# A minibinder for an IstB-like ATP-binding domain

Our target is an IstB-like ATP-binding domain-containing protein from Actinomycetes: MHTERADKLFKRLRGARLDATYEDEMRKLHRVELLIIDDLALHRLEATETSDFYELIVERHRTASTIITSNREPPEILTMMADPLLAQSAMDRLQSAAYELVVEGESYRQRQKPRPANPAHTNPSD

We start from this 64-residue minibinder: MSEEELERRERELLRRMLEKYEEIKRLDGRYRMIIWIMVGKGERAVKKLEKIIEEMDKIIEKLR

This is the structural model for those sequences.
């Protein structure tokens, strides 16, 4: 199992490209039973980082387990990725292949409680 | 133990690690987080889903 923040993972892969160890590093990531990529799109992703992310999703799909987390919604994540067509493809594959959990402390509690605006809008005429 | 049973065990450990990490972050109470979970094999998918649901139920109860 391997847990890594997305920024550090992509930075390390960039270094591996300079060191000519990129294929070795990607091969290791593809063999990991569980890969956890934390905080996707905390920083903007350059085109090579978007490409690396896409490759990880495609190669690991159905062959290994991958967990990806983000504090951003998919539309916002897409604005953080360079190469918009590749970014769209990556997110489409992820969302279609993955089970999605939305975990919210304050937003979840607010959905469980009556909202102040809800009582004020119980009779909106329409 | 079959290869399928070993894969089930691996998925359980995966679920536990994810839940623990999630709990720590979410107990701060100010963050919203989306988690995408791609599961690689059939029985692993079943185990992962069951564990996700159990852990989410516990987290939901604590947040209430």
């Amino acid at each position: 199992m391997h847990t890594e923040r997305a920024d550090k993972l992509f930075k390390r892969l960039r270094g591996a490209r300079l060191d000519a160890t990129y294929e070795d590093e990607m091969r290791k990531l593809h063999r990991v039973e569980l890969l956890i990529i934390d905080d996707l799109a905390l920083h903007r992703l350059e085109a090579t980082e978007t490409s690396d992310f896409y490759e990880l999703i495609v190669e690991r799909h159905r062959t290994a387990s991958t967990i990806i987390t983000s504090n951003r919604e998919p539309p916002e994540i897409l604005t953080m990725m360079a190469d918009p067509l590749l970014a769209q493809s990556a997110m489409d594959r992820l969302q279609s292949a993955a089970y999605e959990l939305v975990v919210e402390g304050e937003s979840y509690r607010q959905r469980q409680k009556p909202r102040p605006a809800n009582p004020a809008h119980t009779n909106p005429s329409d | 133990m079959s290869e399928e049973e070993l894969e089930r065990r691996e998925r359980e450990l995966l679920r536990r690690m994810l839940e623990k990490y999630e709990e720590i972050k979410r107990l701060d109470g100010r963050y919203r987080m989306i988690i995408w979970i791609m599961v690689g094999k059939g029985e692993r998918a079943v185990k992962k889903l069951e564990k996700i649901i159990e852990e989410m139920d516990k987290i939901i109860e604590k947040l209430r």

Consider the site. Binder residues 32 to 38 form a strand that hydrogen-bonds between two target strands, one around T66 to S70, the other around Y99 to V103. Nearby are hydrophobic target residues, such as I67 and L101, and acidic ones, such as E73 and E100.

Every structure and outcome here is computed rather than measured. We compare each candidate with the parent, the best design so far.

## The strand and its flanking segments

We begin with I to E at position 35, R to W at 44 and L to E at 63. With these replacements, the complex is predicted to form far less readily. Binder I35 rests against target T69 and L101, and the candidate has no reliable placement on the target. Burying a charge there is a plausible cause, though the other replacements may contribute. We keep the starting design.

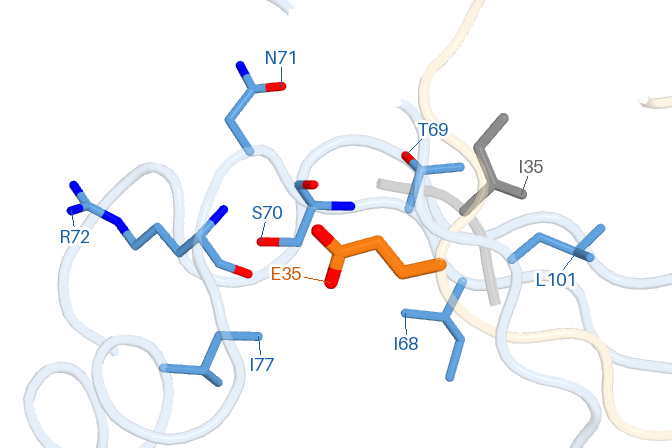
I to E at position 35 near target T69 and L101, with the old side chain gray, the new one orange and target residues blue. Only one of the repeated predictions is pictured each time, with dashes for its possible hydrogen bonds; some don't hold up in repeat predictions, and the text doesn't count them.

Next come L to K at position 18, Y to S at 31 and M to L at 33. By prediction, they render the binder far more potent at binding the target. Position 18 trades target I67 for M1 and I36, and binder S31 gains a backbone hydrogen bond to target G105. Position 33 leaves target T69 but keeps its backbone bond to V103. Elsewhere, binder R11 forms a salt bridge with target E33, and binder R15 meets target M1. The flanking segment may be settling better, but we cannot credit any one replacement. All three go into the new parent.

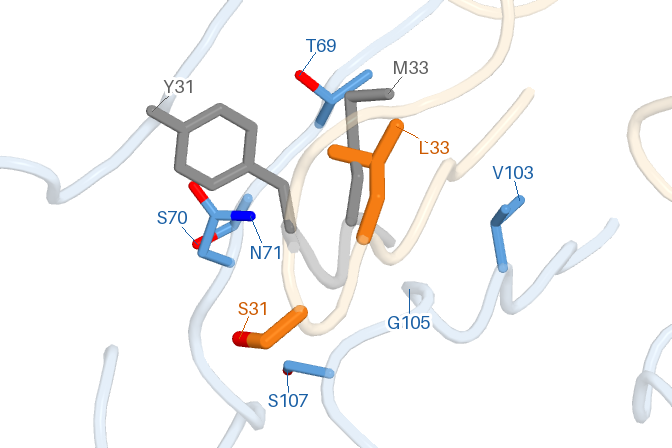
M to L at position 33 and Y to S at 31, with target T69, V103 and G105.

Now take Y to Q at position 21, R to Y at 30 and W to G at 36. This candidate is expected to bind far less avidly than the parent. Binder W36 fills a pocket lined by target I68, P74, I77 and L94, and hydrogen-bonds to E100. Glycine would leave that pocket empty. The contacts of binder Y21 and R30 with target D38 and D39 are also at stake, and no convincing complex emerges.

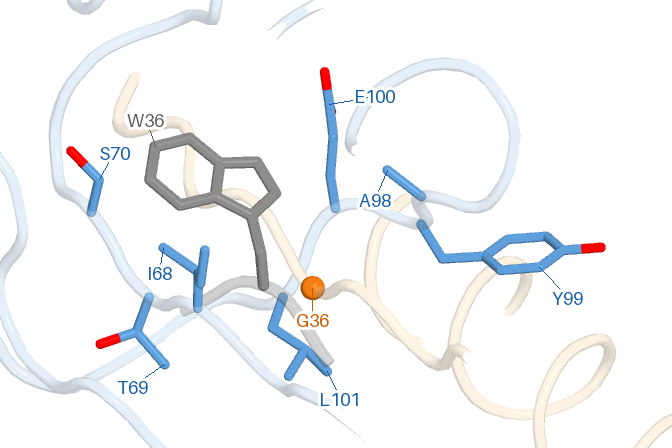
W to G at position 36, with target I68, A98 and E100.

What about I to K at position 37, V to P at 39 and R to E at 44? They make the modelled interaction much weaker. Binder I37 lies on target I67 and L101, probably poor company for a charge, while proline could strain the end of the strand. The candidate's placement is too uncertain to tell.

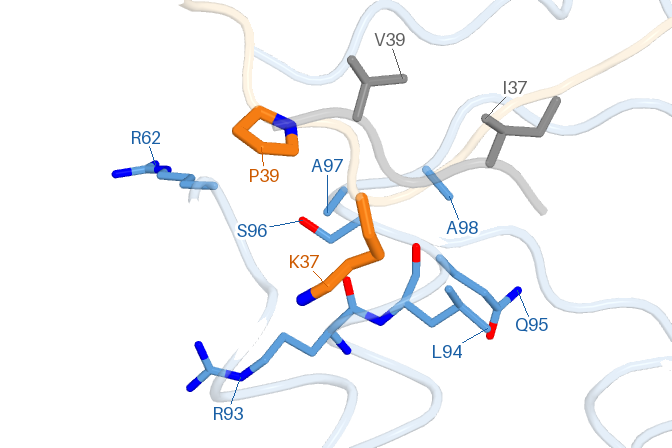
I to K at position 37 and V to P at 39, laid onto the parent's pose, with target R62, L94 and A98.

When we apply Y to H at position 21 and V to L at 39, predicted contact with the target weakens sharply. Binder V39 only grazes the target, whereas Y21 covers target I36, I67 and T69 and hydrogen-bonds to D38. The smaller histidine may be unable to do both jobs, though we have no trustworthy complex to inspect.

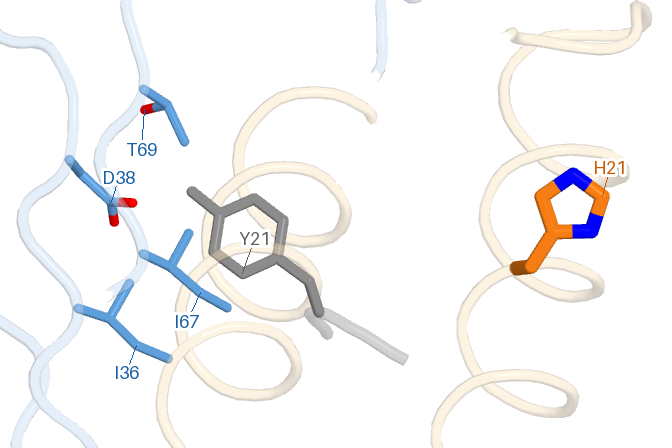
Y to H at position 21, laid onto the parent's pose, with target I36, D38, I67 and T69.

## Where the strand begins

R to V at position 32, I to F at 34 and V to I at 46 are expected to lower affinity. Binder F34 reaches further, to target R72 and V102, but position 32 loses its salt bridges with target E73 and E104. The binder shifts, and its R11 and R15 contacts go too. Added packing apparently fails to repay the lost charge pairs.

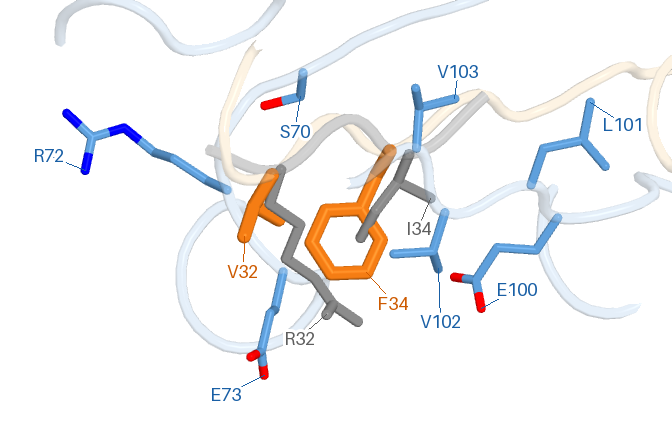
I to F at position 34 and R to V at 32, with target R72, E73 and V102.

If the binder undergoes I to L at position 24, K to F at 25 and I to L at 34, the complex is predicted to form less readily. Position 24 lets go of target V103, position 25 loses its salt bridge to target D38, and position 34 no longer leans on target E100. Even exchanging isoleucine for leucine may matter, since their branching differs.

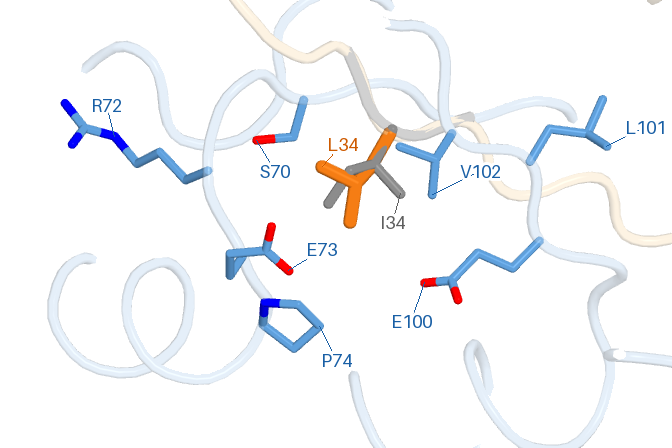
I to L at position 34, with target S70, E73 and E100.

S to Y at position 31, with R to N at 44, renders the binder less potent in the prediction. The backbone bond from position 31 to target G105 survives, and position 44 has no lasting contact either way. Binder K18 does lose target M1, but the contacts explain little here.

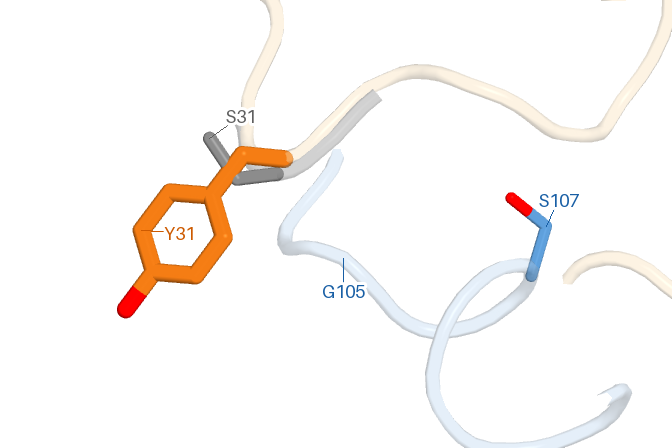
S to Y at position 31, with target G105 and S107.

The candidate with R to Q at position 32, I to G at 34 and L to I at 63 is expected to bind far less avidly. It finds no dependable binding position. Glutamine removes the charge facing target E73 and E104, and glycine probably loosens the strand while giving up packing against target E73 and E100.

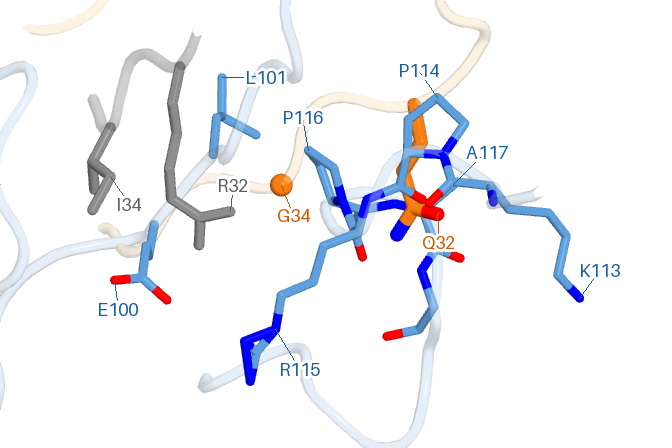
R to Q at position 32 and I to G at 34, laid onto the parent's pose, with target E100, L101 and K113 to N118.

## The middle of the strand

Relative to the parent, L to E at position 14, I to K at 35 and V to T at 39 make the computed interaction much weaker. Charges replace the hydrophobic contacts of binder L14 with target L34, and of binder I35 with target T69 and L101. Candidates with either charge at 35 now lack a credible complex, suggesting a need for a nonpolar side chain.

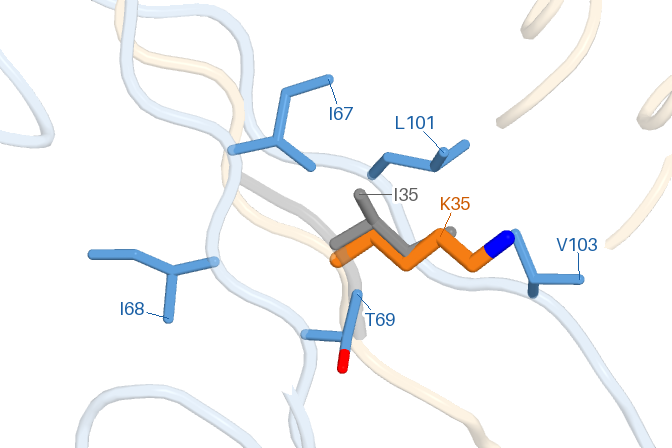
I to K at position 35, with target I67, T69 and L101.

Apply W to P at position 36 and R to K at 44, and modelled contact weakens greatly. Proline cannot fill the tryptophan's pocket, and it lacks the amide hydrogen used in strand pairing, here with target I68. Either could explain why the binder cannot be placed reliably.

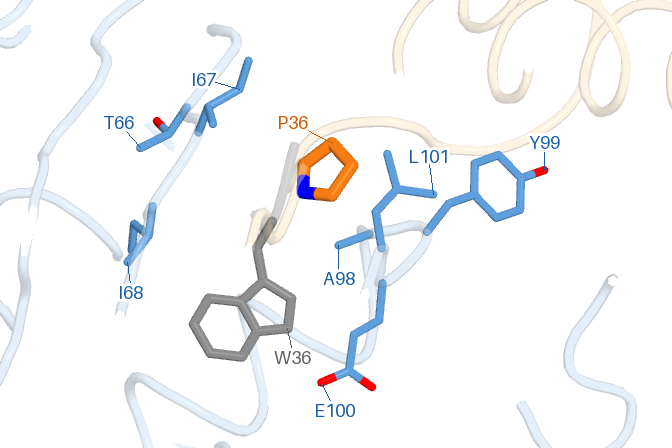
W to P at position 36, with target I68, A98 and E100.

W to R at position 36, G to L at 40 and M to W at 56 are expected to lower affinity steeply. Again the placement is uncertain. Arginine is long, but probably a poor substitute for an aromatic ring in a largely hydrophobic pocket. Extra bulk could also disturb binder G40, bonded to target A64 and S65, and position 56, resting on target L101.

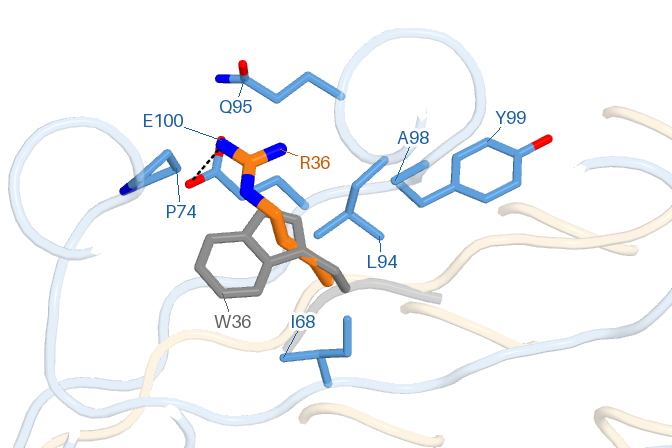
W to R at position 36, with target I68, P74 and L94.

## Around the rim of the site

With K to V at position 18, R to L at 44 and I to V at 59, the complex is predicted to form far less readily. Position 18 loses target M1 and I36, and position 59 loses target V103. The binder shifts: its L44 reaches target E33, but its R11 and L14 lose target E33 and L34. The valines may be too short to hold the flanks in place.

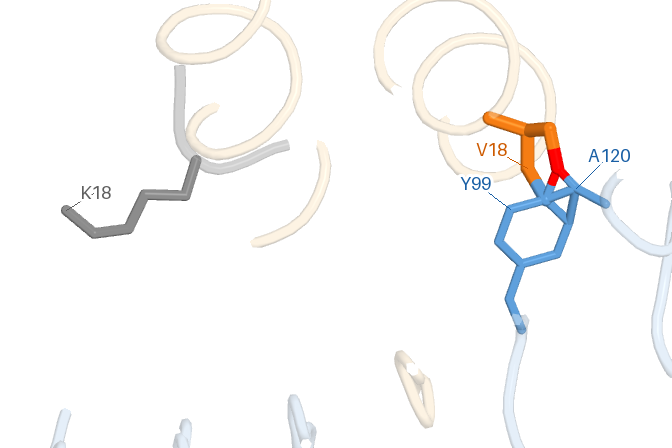
K to V at position 18, with the parent laid onto the new pose, and target Y99 and A120.

K to L at position 18, S to K at 31 and L to M at 33 render the binder far less potent, by prediction. Binder M33 packs against target T69 and V103, yet L18 makes no stable contact and K31 loses the bond to target G105. The contacts of binder R11 and R15 also disappear, so local packing seems no substitute for the wider fit.

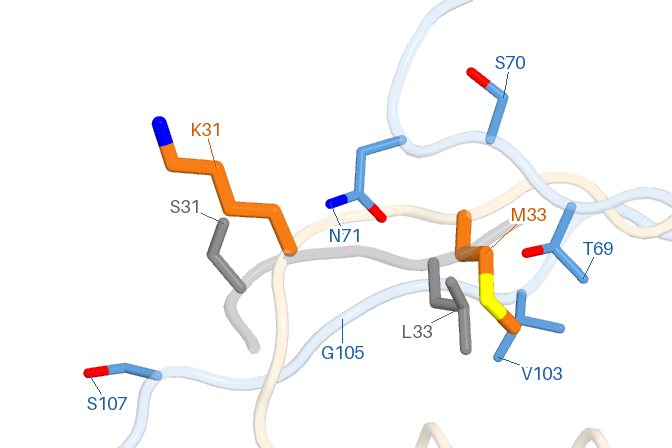
L to M at position 33 and S to K at 31, with target T69, V103 and G105.

The candidate with R to Q at position 32 and L to N at 49 is expected to bind less avidly. Binder Q32 touches target Y108 instead of pairing with E73 and E104, and binder R11 and R15 lose their contacts. Since binder L49 only brushes target S65, the missing charge is the likelier cause, though asparagine could affect the binder's fold.

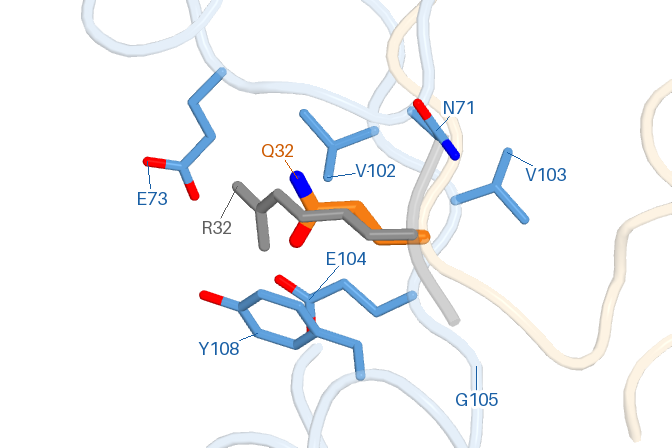
R to Q at position 32, with target E73, E104 and Y108.

E to Y at position 22 and L to S at 33 make the modelled interaction much weaker. Position 22 has little contact to lose, and binder S33 keeps the backbone bond to target V103. Yet binder R11 and L14 come off target E33 and L34. Perhaps leucine braces the binder internally, but the local contacts do not settle it.

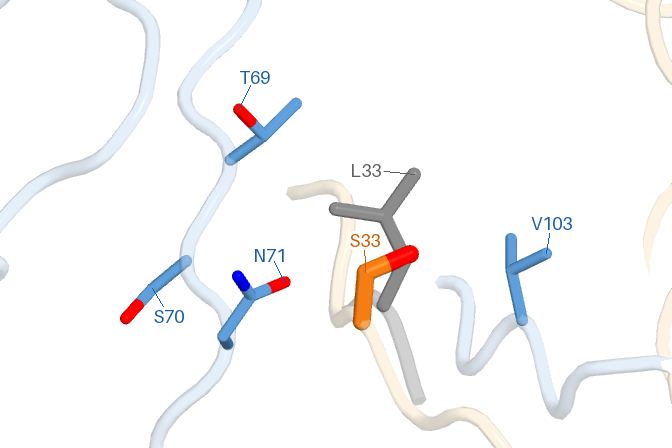
L to S at position 33, with target T69 and V103.

When we apply L to Y at position 14, R to H at 32 and I to M at 37, predicted contact weakens greatly. Binder Y14 leaves target L34, and binder H32 offers a hydrogen bond and packing with target E73 in place of the salt bridges. Binder M37 adds packing with target Y99, apparently too little to compensate, and the whole binder shifts.

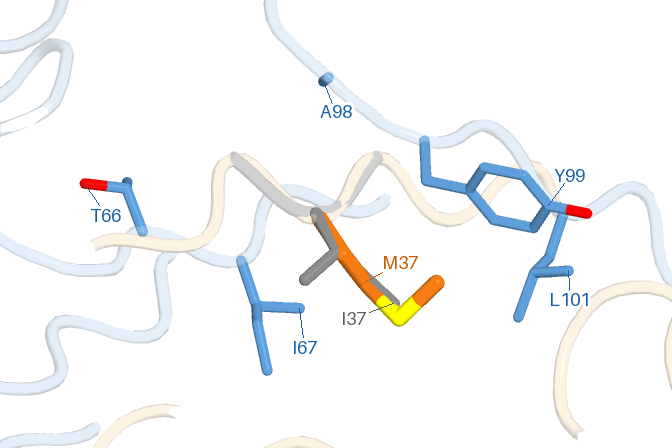
I to M at position 37, with target I67, Y99 and L101.

R to G at position 30 and I to R at 34 are expected to raise affinity. Position 30 gives up its salt bridge with target D39. Binder R34 keeps the backbone bond to target S70, packs against E73 and V102, and adds salt bridges with E73 and E100. A positive charge between these glutamates plausibly explains the gain, though the glycine may contribute. Both replacements are kept.

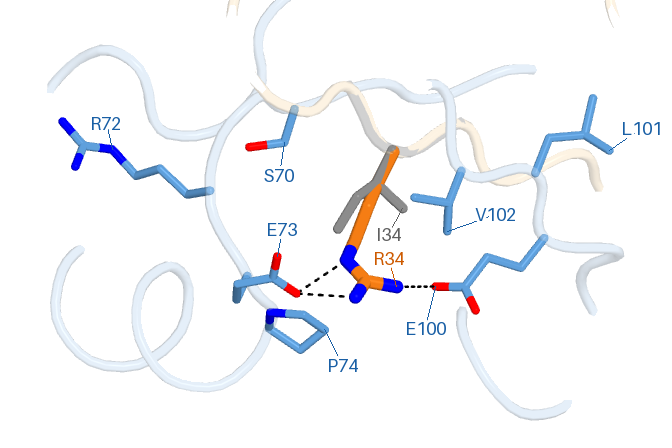
I to R at position 34, with target E73, E100 and V102.

## The interface as a whole

That candidate is our best overall, with a confidently modelled interface and far better predicted binding than the start. It carries K18, G30, S31, L33 and R34: MSEEELERRERELLRRMKEKYEEIKRLDGGSRLRIWIMVGKGERAVKKLEKIIEEMDKIIEKLR

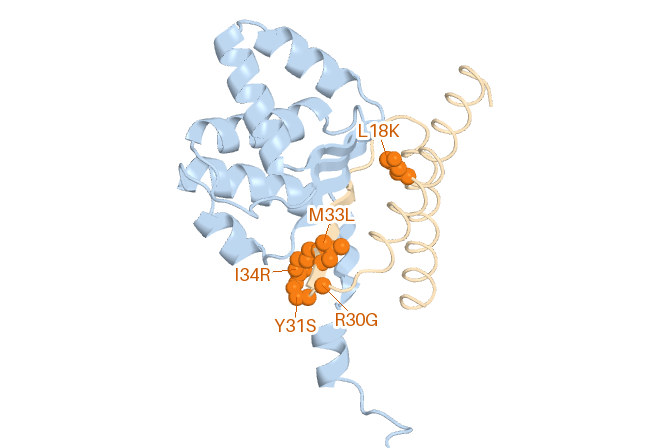
The final complex, with the target pale blue, the binder pale orange and side chains that differ from the start as orange spheres.

So what does this target want? Replacements always come in groups here, so each preference is an inference. The predictions favor a binder strand paired along both edges, with tryptophan at 36 in the pocket and hydrophobic side chains at 35 and 37. Binder M38, never varied, extends that packing. They also favor arginines at 32 and 34, facing the target's glutamates.

Around that core, they favor binder L14 and Y21 on the target's hydrophobic surface, and the combination of K18, S31 and L33, which accompanies the salt bridge from binder R11 to target E33. They argue against charges at 35 to 37, glycine or proline within the strand, and losing the positive charge at 32.